Reading a nanobody interface on a beetle ferroxidase

A protein surface that mixes greasy, polar and charged groups is an awkward thing to cover. A binder must shield the nonpolar patches from water without leaving nearby charges and hydrogen-bonding groups short of partners. The site considered here, on a ferroxidase from darkling beetles (Tenebrionidae), poses that problem: its strands and loops set valines, prolines and aromatic rings beside small polar side chains and basic ones.

Target sequence: MFAFRSFFRAGRALAPFAHFRHLHSCTIQVLRAPNVQNSANLVFRLCSTQPLEVDASTFEKACDETLESLTEYFEQIVEEADNLKTADVAYTSGVLTVNLGPEYGTYVINRQSPNRQIWLSSPVSGPKRYDFVVRDQSWVYKHDGRTLHRLLQDEISRIVKIDVNFADCSYGKL

The starting binder is a nanobody of 114 residues: QVQLVESGGGLVQVGGSLRLSCVVSGSISSDDTMGWYRQAPGKRREMVADILSPDMTNYAGSVKGRFTISRDNAKKTSYLQMNNVKPEDTGVYYCRLYGDDEYWGQGTQVTVSS

This is the structural model for those sequences.
């Protein structure tokens, strides 16, 4: 009986990737067992907040929707932004390329199906690889717990001279 | 266990050149990105250059055309060639290896003297 894991709005029992602090405070140490292999596994499980691995079908659907909505939004942004005279947006074969001109550079956001990730190349902050966290319905960078859309919100808003809100995109959690 | 060791930092005159090296100990994949970041006094650490493959490099606007990143996968080494250095290039330069996990070096100081 495992219906308890279905309800995010109220808080999933699923450990947040970086997001349930009481799960991150894994102060319980059960390393008293003499079996080193079992002890390492037990400690790892008790201290881990690993998300469930996303299945390929869920990943592909979320990735497609994400890249499509980002493409549409970037097309709107480059059309509306007065300071982006030579910008271009292209989306082919799972690769979204947002050329903001020679001054601001190019963002590349692409599907990486073997890893079940979205990979970002940012001319501002460098490369990042995002996992889809099903509980949060968002793309999360595991090293800082921030989302893809949060990064784009912060960086693009400093480049363009119009108001942007990446939260309006599919899976656009900031 | 992966460790990154930077070398080649030091004093350089304005307009001069310097080459930084970063040697990785441990396993490295050809899909891993190697990069250089820097932190000037009183500023956040900022991206300088990244390289995934010989044809996939990215640079901060402030260094484009002056700095060149390269990598030697057989030696597990990335290089940052710094040409025509300016006072604002002064700072601690950190090597980064990024793939499934992220690793940083301890940093090497570059000081540009006028």
């Amino acid at each position: 009986m495992f219906a308890f894991r279905s309800f995010f709005r109220a808080g999933r029992a699923l450990a947040p990737f970086a997001h349930f602090r009481h799960l991150h405070s894994c102060t319980i140490q059960v390393l008293r067992a003499p079996n080193v292999q079992n002890s390492a596994n037990l400690v790892f499980r008790l201290c881990s907040t690993q998300p469930l691995e996303v299945d390929a079908s869920t990943f592909e659907k979320a990735c497609d929707e994400t890249l499509e909505s980002l493409t549409e939004y970037f097309e709107q942004i480059v059309e509306e932004a007065d300071n982006l005279k030579t910008a271009d947006v292209a989306y082919t074969s799972g690769v979204l390329t947002v050329n903001l001109g020679p001054e601001y550079g190019t963002y590349v956001i692409n599907r990486q199906s073997p890893n079940r990730q979205i990979w970002l190349s940012s001319p501002v902050s460098g490369p990042k690889r995002y996992d889809f966290v099903v509980r949060d319905q968002s793309w999360v960078y595991k090293h800082d717990g921030r989302t893809l859309h949060r990064l784009l919100q912060d960086e693009i808003s400093r480049i363009v001279k119009i108001d942007v809100n990446f939260a309006d995109c599919s899976y656009g959690k900031l | 266990q992966v460790q990154l060791v930077e070398s080649g930092g030091g004093l350089v005159q304005v307009g001069g050149s310097l080459r930084l090296s970063c040697v990785v100990s441990g396993s490295i994949s050809s899909d891993d990105t190697m990069g250089w970041y820097r932190q000037a006094p009183g500023k956040r650490r900022e991206m300088v250059a990244d390289i995934l493959s010989p044809d996939m490099t990215n640079y901060a606007g402030s260094v484009k055309g002056r700095f060149t990143i390269s990598r030697d996968n057989a030696k597990k080494t990335s290089y940052l060639q710094m040409n025509n250095v300016k006072p604002e290039d002064t700072g601690v330069y950190y090597c980064r290896l990024y793939g499934d996990d992220e690793y940083w070096g301890q940093g090497t100081q570059v000081t540009v003297s006028s």

Every structure and every effect on binding described here comes from computation, and none has been measured. Residues are numbered sequentially along each chain, not by an antibody numbering scheme.

In the starting model, binder residues T33 in CDR1, D50 in CDR2 and Y98 in CDR3 gather around target P127. Binder Y98 also lies against target K128, R129 and Y141. The binder's D31 and R96 make hydrogen bonds to target R129 and Y141, respectively, its N58 rests on target P123, and its framework residues Y37 and M47 meet target S125. Each variant carries one or two replacements in the binder and is compared with the baseline, the best design up to that point.

1. M56I, in CDR2, is predicted to stabilize the complex. The methionine has no consistent partner, whereas the isoleucine packs against V95 and N110 on the target's strands. A branched, less flexible side chain plausibly sits better on this shallow surface. The binder also repositions: its D31, L52 and N58 gain packing on target W119, S121 and T106, respectively, while its Y98 stops packing on target Y141. The benefit may therefore extend well beyond the replaced residue. This variant becomes the baseline.

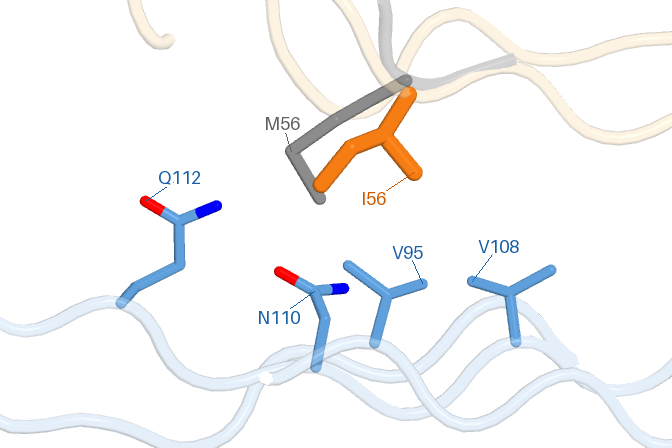
M56I near target V95, V108, N110 and Q112, with the old binder laid onto the new pose and the old side chain in gray, the new one in orange and target residues in blue. Throughout, dashed lines are the polar contacts of just the one model drawn; the text goes by what most predictions agree on, which may be fewer bonds.

2. With T33H in CDR1, the variant scores below the baseline. Histidine packs on target P127 just as threonine does, but the pose moves. Binder Y98 recovers its packing on target Y141, while binder D31 comes away from target W119 and binder N58 from target T106 and V108. The likely reading is that the bulkier ring is accommodated at the cost of contacts elsewhere. T33 stays.

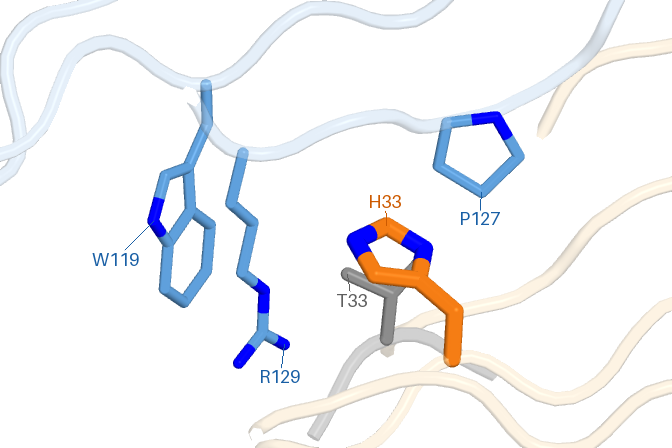
T33H with target W119, P127 and R129.

3. Y98F, in CDR3, gives a better predicted binder. Tyrosine packs on target P127, K128 and R129 and makes hydrogen bonds to target R129 and Y141. Phenylalanine, which lacks only the hydroxyl, gives up those bonds, keeps the packing and adds packing on Y141. Binder N58 also stops packing on target T106. A hydrogen bond at an interface must repay the cost of stripping water from its partners, and here a plain ring against proline, tyrosine and the carbon stems of lysine and arginine seems the better bargain. F98 joins I56 in the baseline.

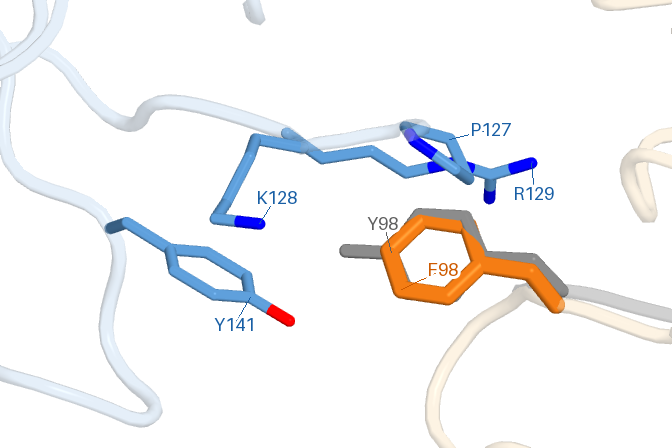
Y98F with target P127, K128, R129 and Y141.

4. Combining T33Q in CDR1 with N58S in CDR2 makes the nanobody far less likely to bind, by the model. No reliable pose emerges, so only the baseline contacts can be read. There, binder T33 packs on target P127 and hydrogen-bonds to target R129, while binder N58 packs on target V108 and S121 and hydrogen-bonds to S121 and the backbone of target T106. Glutamine may be too long for the first role, or serine too short for the second, but this variant cannot separate the two. Neither is kept.

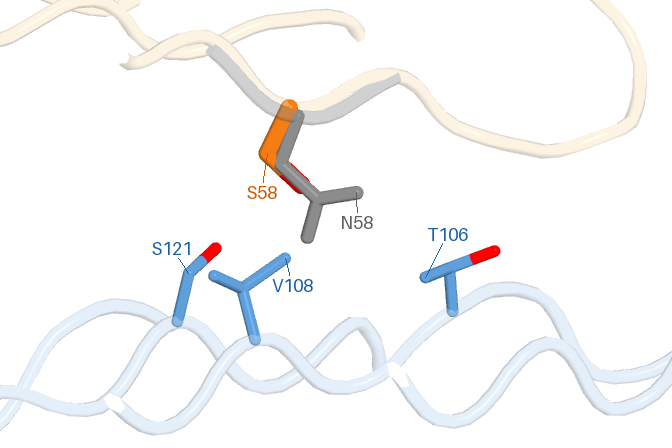
N58S near target T106, V108 and S121, with the variant laid onto the earlier design's pose.

5. The pair L52P in CDR2 and R96L in CDR3 ranks far lower than the baseline. Position 52 still packs on target S121 and position 96 on target P127, so the contacts do not explain the drop, although the pose does shift. Proline restricts the backbone and leucine removes a positive charge, and either change could disturb how the binder's loops are held. The baseline is unchanged.

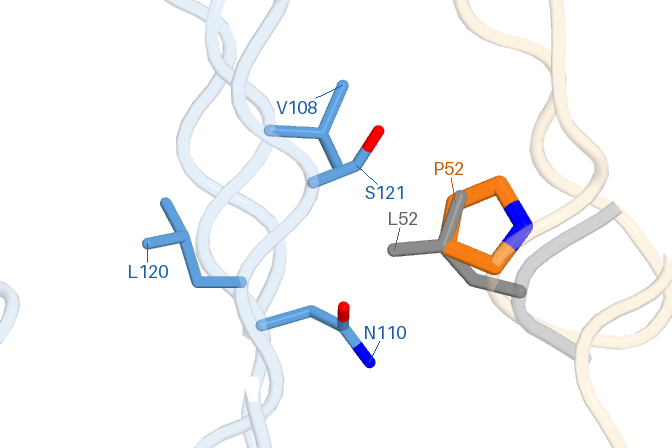
L52P with target V108, N110, L120 and S121.

6. D31L in CDR1, together with F98Y in CDR3, is predicted to destabilize the complex. Binder L31 keeps the backbone hydrogen bond to target R129 but loses the packing that aspartate has on target W119. Making a side chain greasier does not ensure that it will meet a neighboring aromatic ring. Binder Y98 again hydrogen-bonds to target Y141 instead of packing on it. That agrees with variant 3, though the share due to D31L remains unknown. Both replacements are dropped.

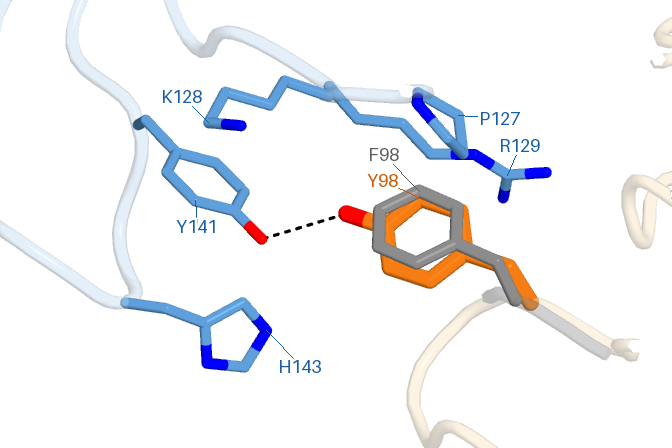
F98Y with target P127, K128, R129, Y141 and H143.

7. D50W, in CDR2, yields a much poorer predicted binder. In the baseline, the aspartate hydrogen-bonds to target S121; with tryptophan, the model cannot place the nanobody with confidence. The replacement removes a compact hydrogen-bond acceptor and introduces the largest side chain, so both a lost bond and crowding are reasonable suspects. D50 is retained.

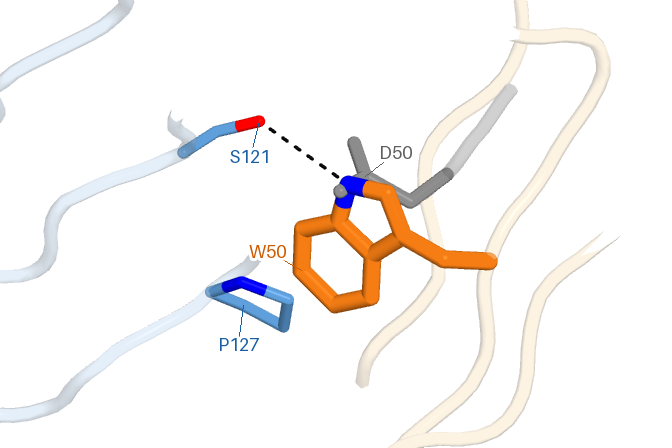
D50W with target S121 and P127.

8. A variant carrying L52A in CDR2 and D100S in CDR3 scores far below the baseline. It has no dependable pose. Before the change, binder L52 packs on target S121, and binder D100 forms a salt bridge with target K142 and a backbone hydrogen bond to target H143. Alanine offers less surface for packing and serine cannot supply the charge, so two separate parts of the interface may be weakened at once. Which matters more is unresolved, and neither replacement goes forward.

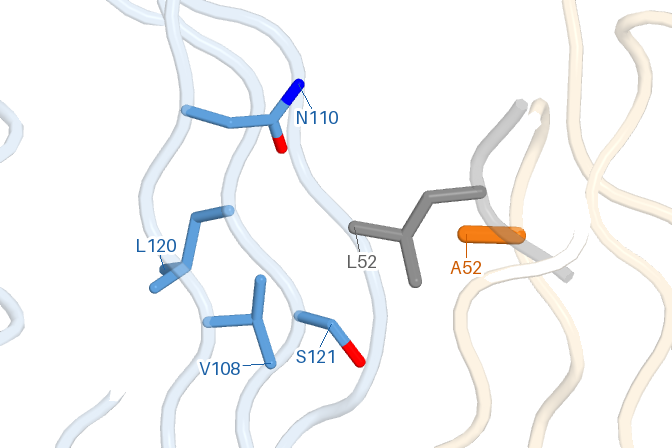
L52A with target V108, N110, L120 and S121.

9. T33V in CDR1 and F98V in CDR3 are together predicted to destabilize the complex severely. Valine has nearly the shape of threonine and still packs on target P127, but without a hydroxyl it loses the hydrogen bond to target R129. Binder V98 also reaches P127, yet falls short of target K128, R129 and Y141. Farther away, binder I56 loses target N110 and binder N58 loses target V108. A new hydrogen bond from binder E102 to target Y141 evidently does not compensate. Either valine could be responsible, and the baseline stands.

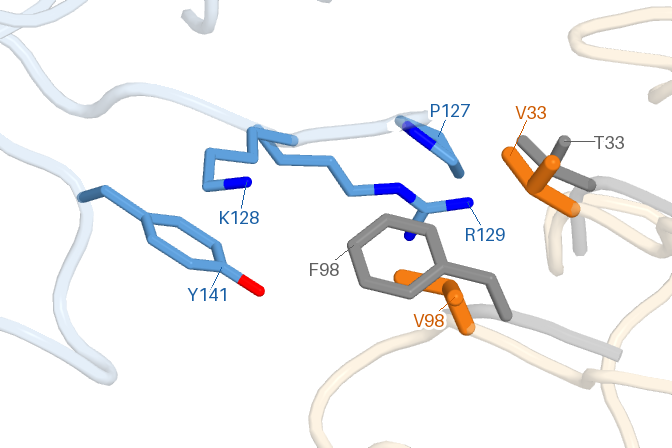
F98V and T33V with target P127, K128, R129 and Y141.

10. With D31G in CDR1, the nanobody is much less likely to bind, by the model. No trustworthy pose is found. The baseline aspartate packs on target W119 and uses its backbone to hydrogen-bond to target R129. Glycine could in principle keep that bond, but it has no side chain to pack and makes the loop more flexible. The side chain thus seems to matter for contact, loop shape or both. D31 remains.

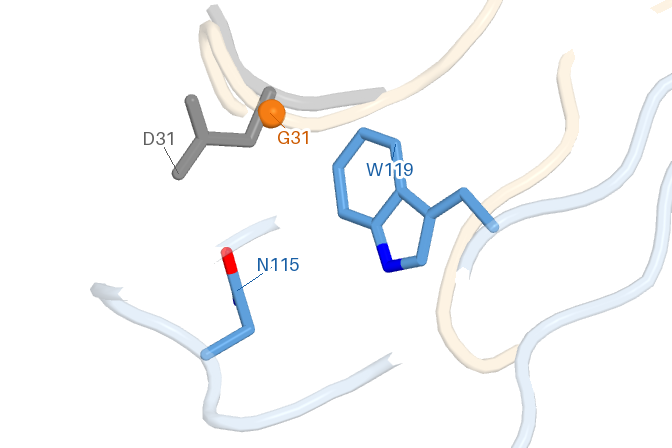
D31G near target N115 and W119, with the variant laid onto the earlier design's pose.

11. S53T in CDR2, paired with E102D in CDR3, ranks higher than the baseline. Serine only grazes target Q112, whereas threonine packs on target W119, plausibly helped by its extra methyl group. Neither glutamate nor aspartate at binder position 102 has a lasting contact with the target. The new packing is the more visible explanation, but an indirect effect of the shorter acid on CDR3 cannot be excluded. Both replacements enter the baseline.

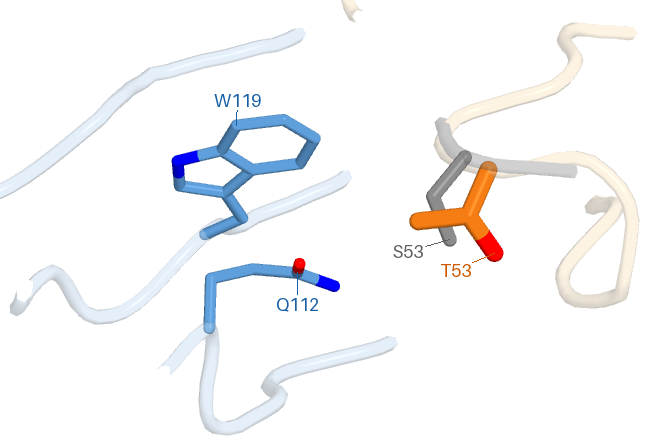
S53T near target Q112 and W119, with the old binder laid onto the new pose.

12. Y103I, at the end of CDR3, makes a poorer predicted binder. Tyrosine packs on S6, near the target's N-terminus, while isoleucine finds no regular partner. The pose shifts and binder L52 gains packing on target L120, without offsetting the change. The reach and flat face of the ring probably count for more here than hydrophobicity alone. Y103 is kept.

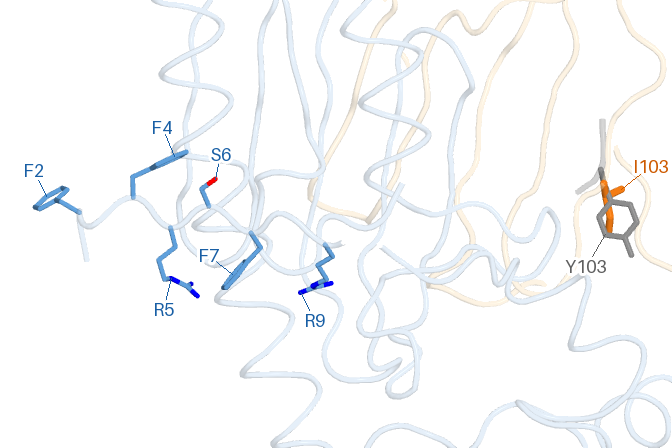
Y103I with target F2, F4, R5, S6, F7 and R9.

13. The CDR3 replacements F98W and D100S leave the variant ranking far lower. The model settles on no credible arrangement. In this baseline, binder F98 packs on target P127, K128, R129 and Y141, while binder D100 packs and forms a salt bridge with target R9 and keeps its backbone hydrogen bond to target H143. Tryptophan may be too large, and serine removes the charge pair. Both variants containing D100S lose their pose, which casts suspicion on it, but each also carries another replacement. The baseline holds.

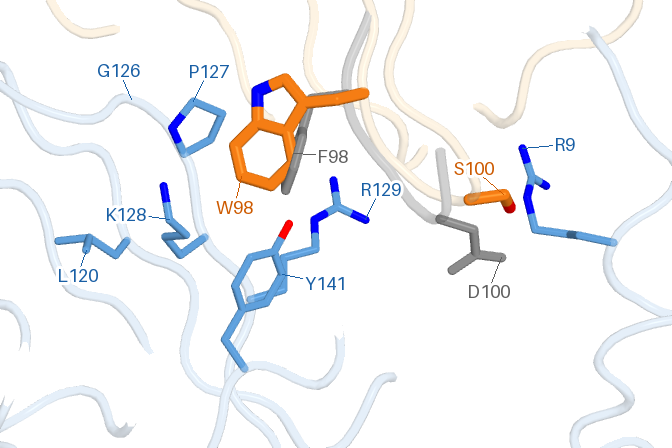
F98W and D100S near target R9, P127, K128, R129 and Y141, with the variant laid onto the earlier design's pose.

14. D101M, in CDR3, scores far below the baseline. Aspartate packs against target R9, whereas methionine has no persistent contact. The pose moves, and binder L52 loses its packing on target S121. Although D101 makes no salt bridge in the model, its negative charge may suit the neighborhood of the arginine, or it may help shape the loop. The aspartate stays.

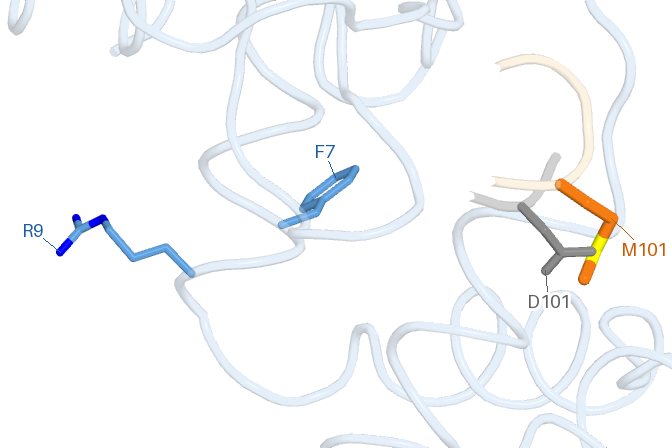
D101M with target F7 and R9.

15. F98D, in CDR3, is predicted to destabilize the complex greatly. Aspartate makes a backbone hydrogen bond to target R129 but loses all of the ring's packing on target P127, K128, R129 and Y141, and it forms no salt bridge with either basic residue. In the shifted pose, binder T33, M47 and L52 gain packing on target P127, G126 and L120, respectively, while binder N58 leaves target V108 and binder R96 leaves P127. Despite its positive charges, this patch appears to favor a nonpolar ring over an acid. F98 is retained.

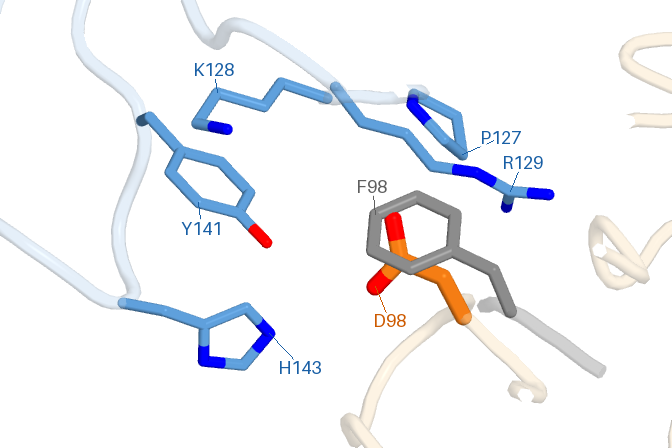
F98D with target P127, K128, R129, Y141 and H143.

The best design overall is variant 11, which carries S53T, M56I, Y98F and E102D. It ranks far higher than the starting nanobody, and its interface is predicted with confidence.

Final sequence: QVQLVESGGGLVQVGGSLRLSCVVSGSISSDDTMGWYRQAPGKRREMVADILTPDITNYAGSVKGRFTISRDNAKKTSYLQMNNVKPEDTGVYYCRLFGDDDYWGQGTQVTVSS

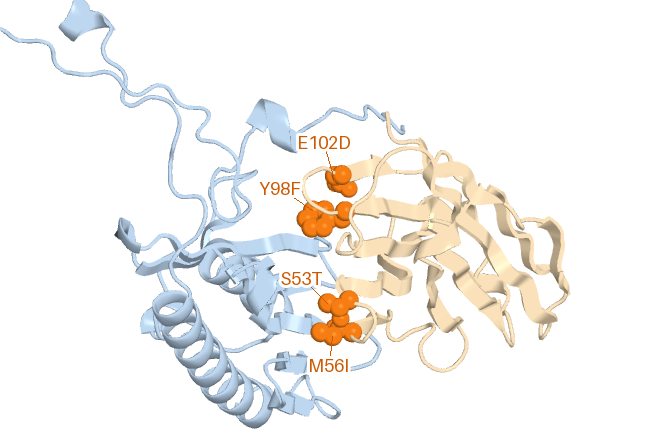
The whole final complex, with the target in pale blue, the binder in pale orange and the side chains that differ from the start as orange spheres.

The predictions favor a binder that lays a phenylalanine at position 98 across target P127, K128, R129 and Y141. Tyrosine is poorer there and aspartate much poorer, while valine and tryptophan appear only in pairs that score far lower. On the target's strands, the model prefers compact packing groups: isoleucine at binder position 56 against V95 and N110, with L52 and T53 against W119, although T53 is tested only alongside E102D.

Around this packing, the favored design keeps short polar side chains. Binder D31 packs on target W119 and hydrogen-bonds to target N115 and R129, binder T33 bonds to R129, and binder D50 and N58 bond to target S121. Toward the target's N-terminus, it keeps the acids D100 and D101 beside target R9, and aromatic rings at binder positions 103 and 104 against target S6 and F2. The evidence is firmest for D31, T33, D50, D101 and Y103, each replaced on its own. The predictions argue against added bulk at binder positions 33 and 50, against removing the side chain at 31, and against trading the acid at 101 or the ring at 103 for an aliphatic group.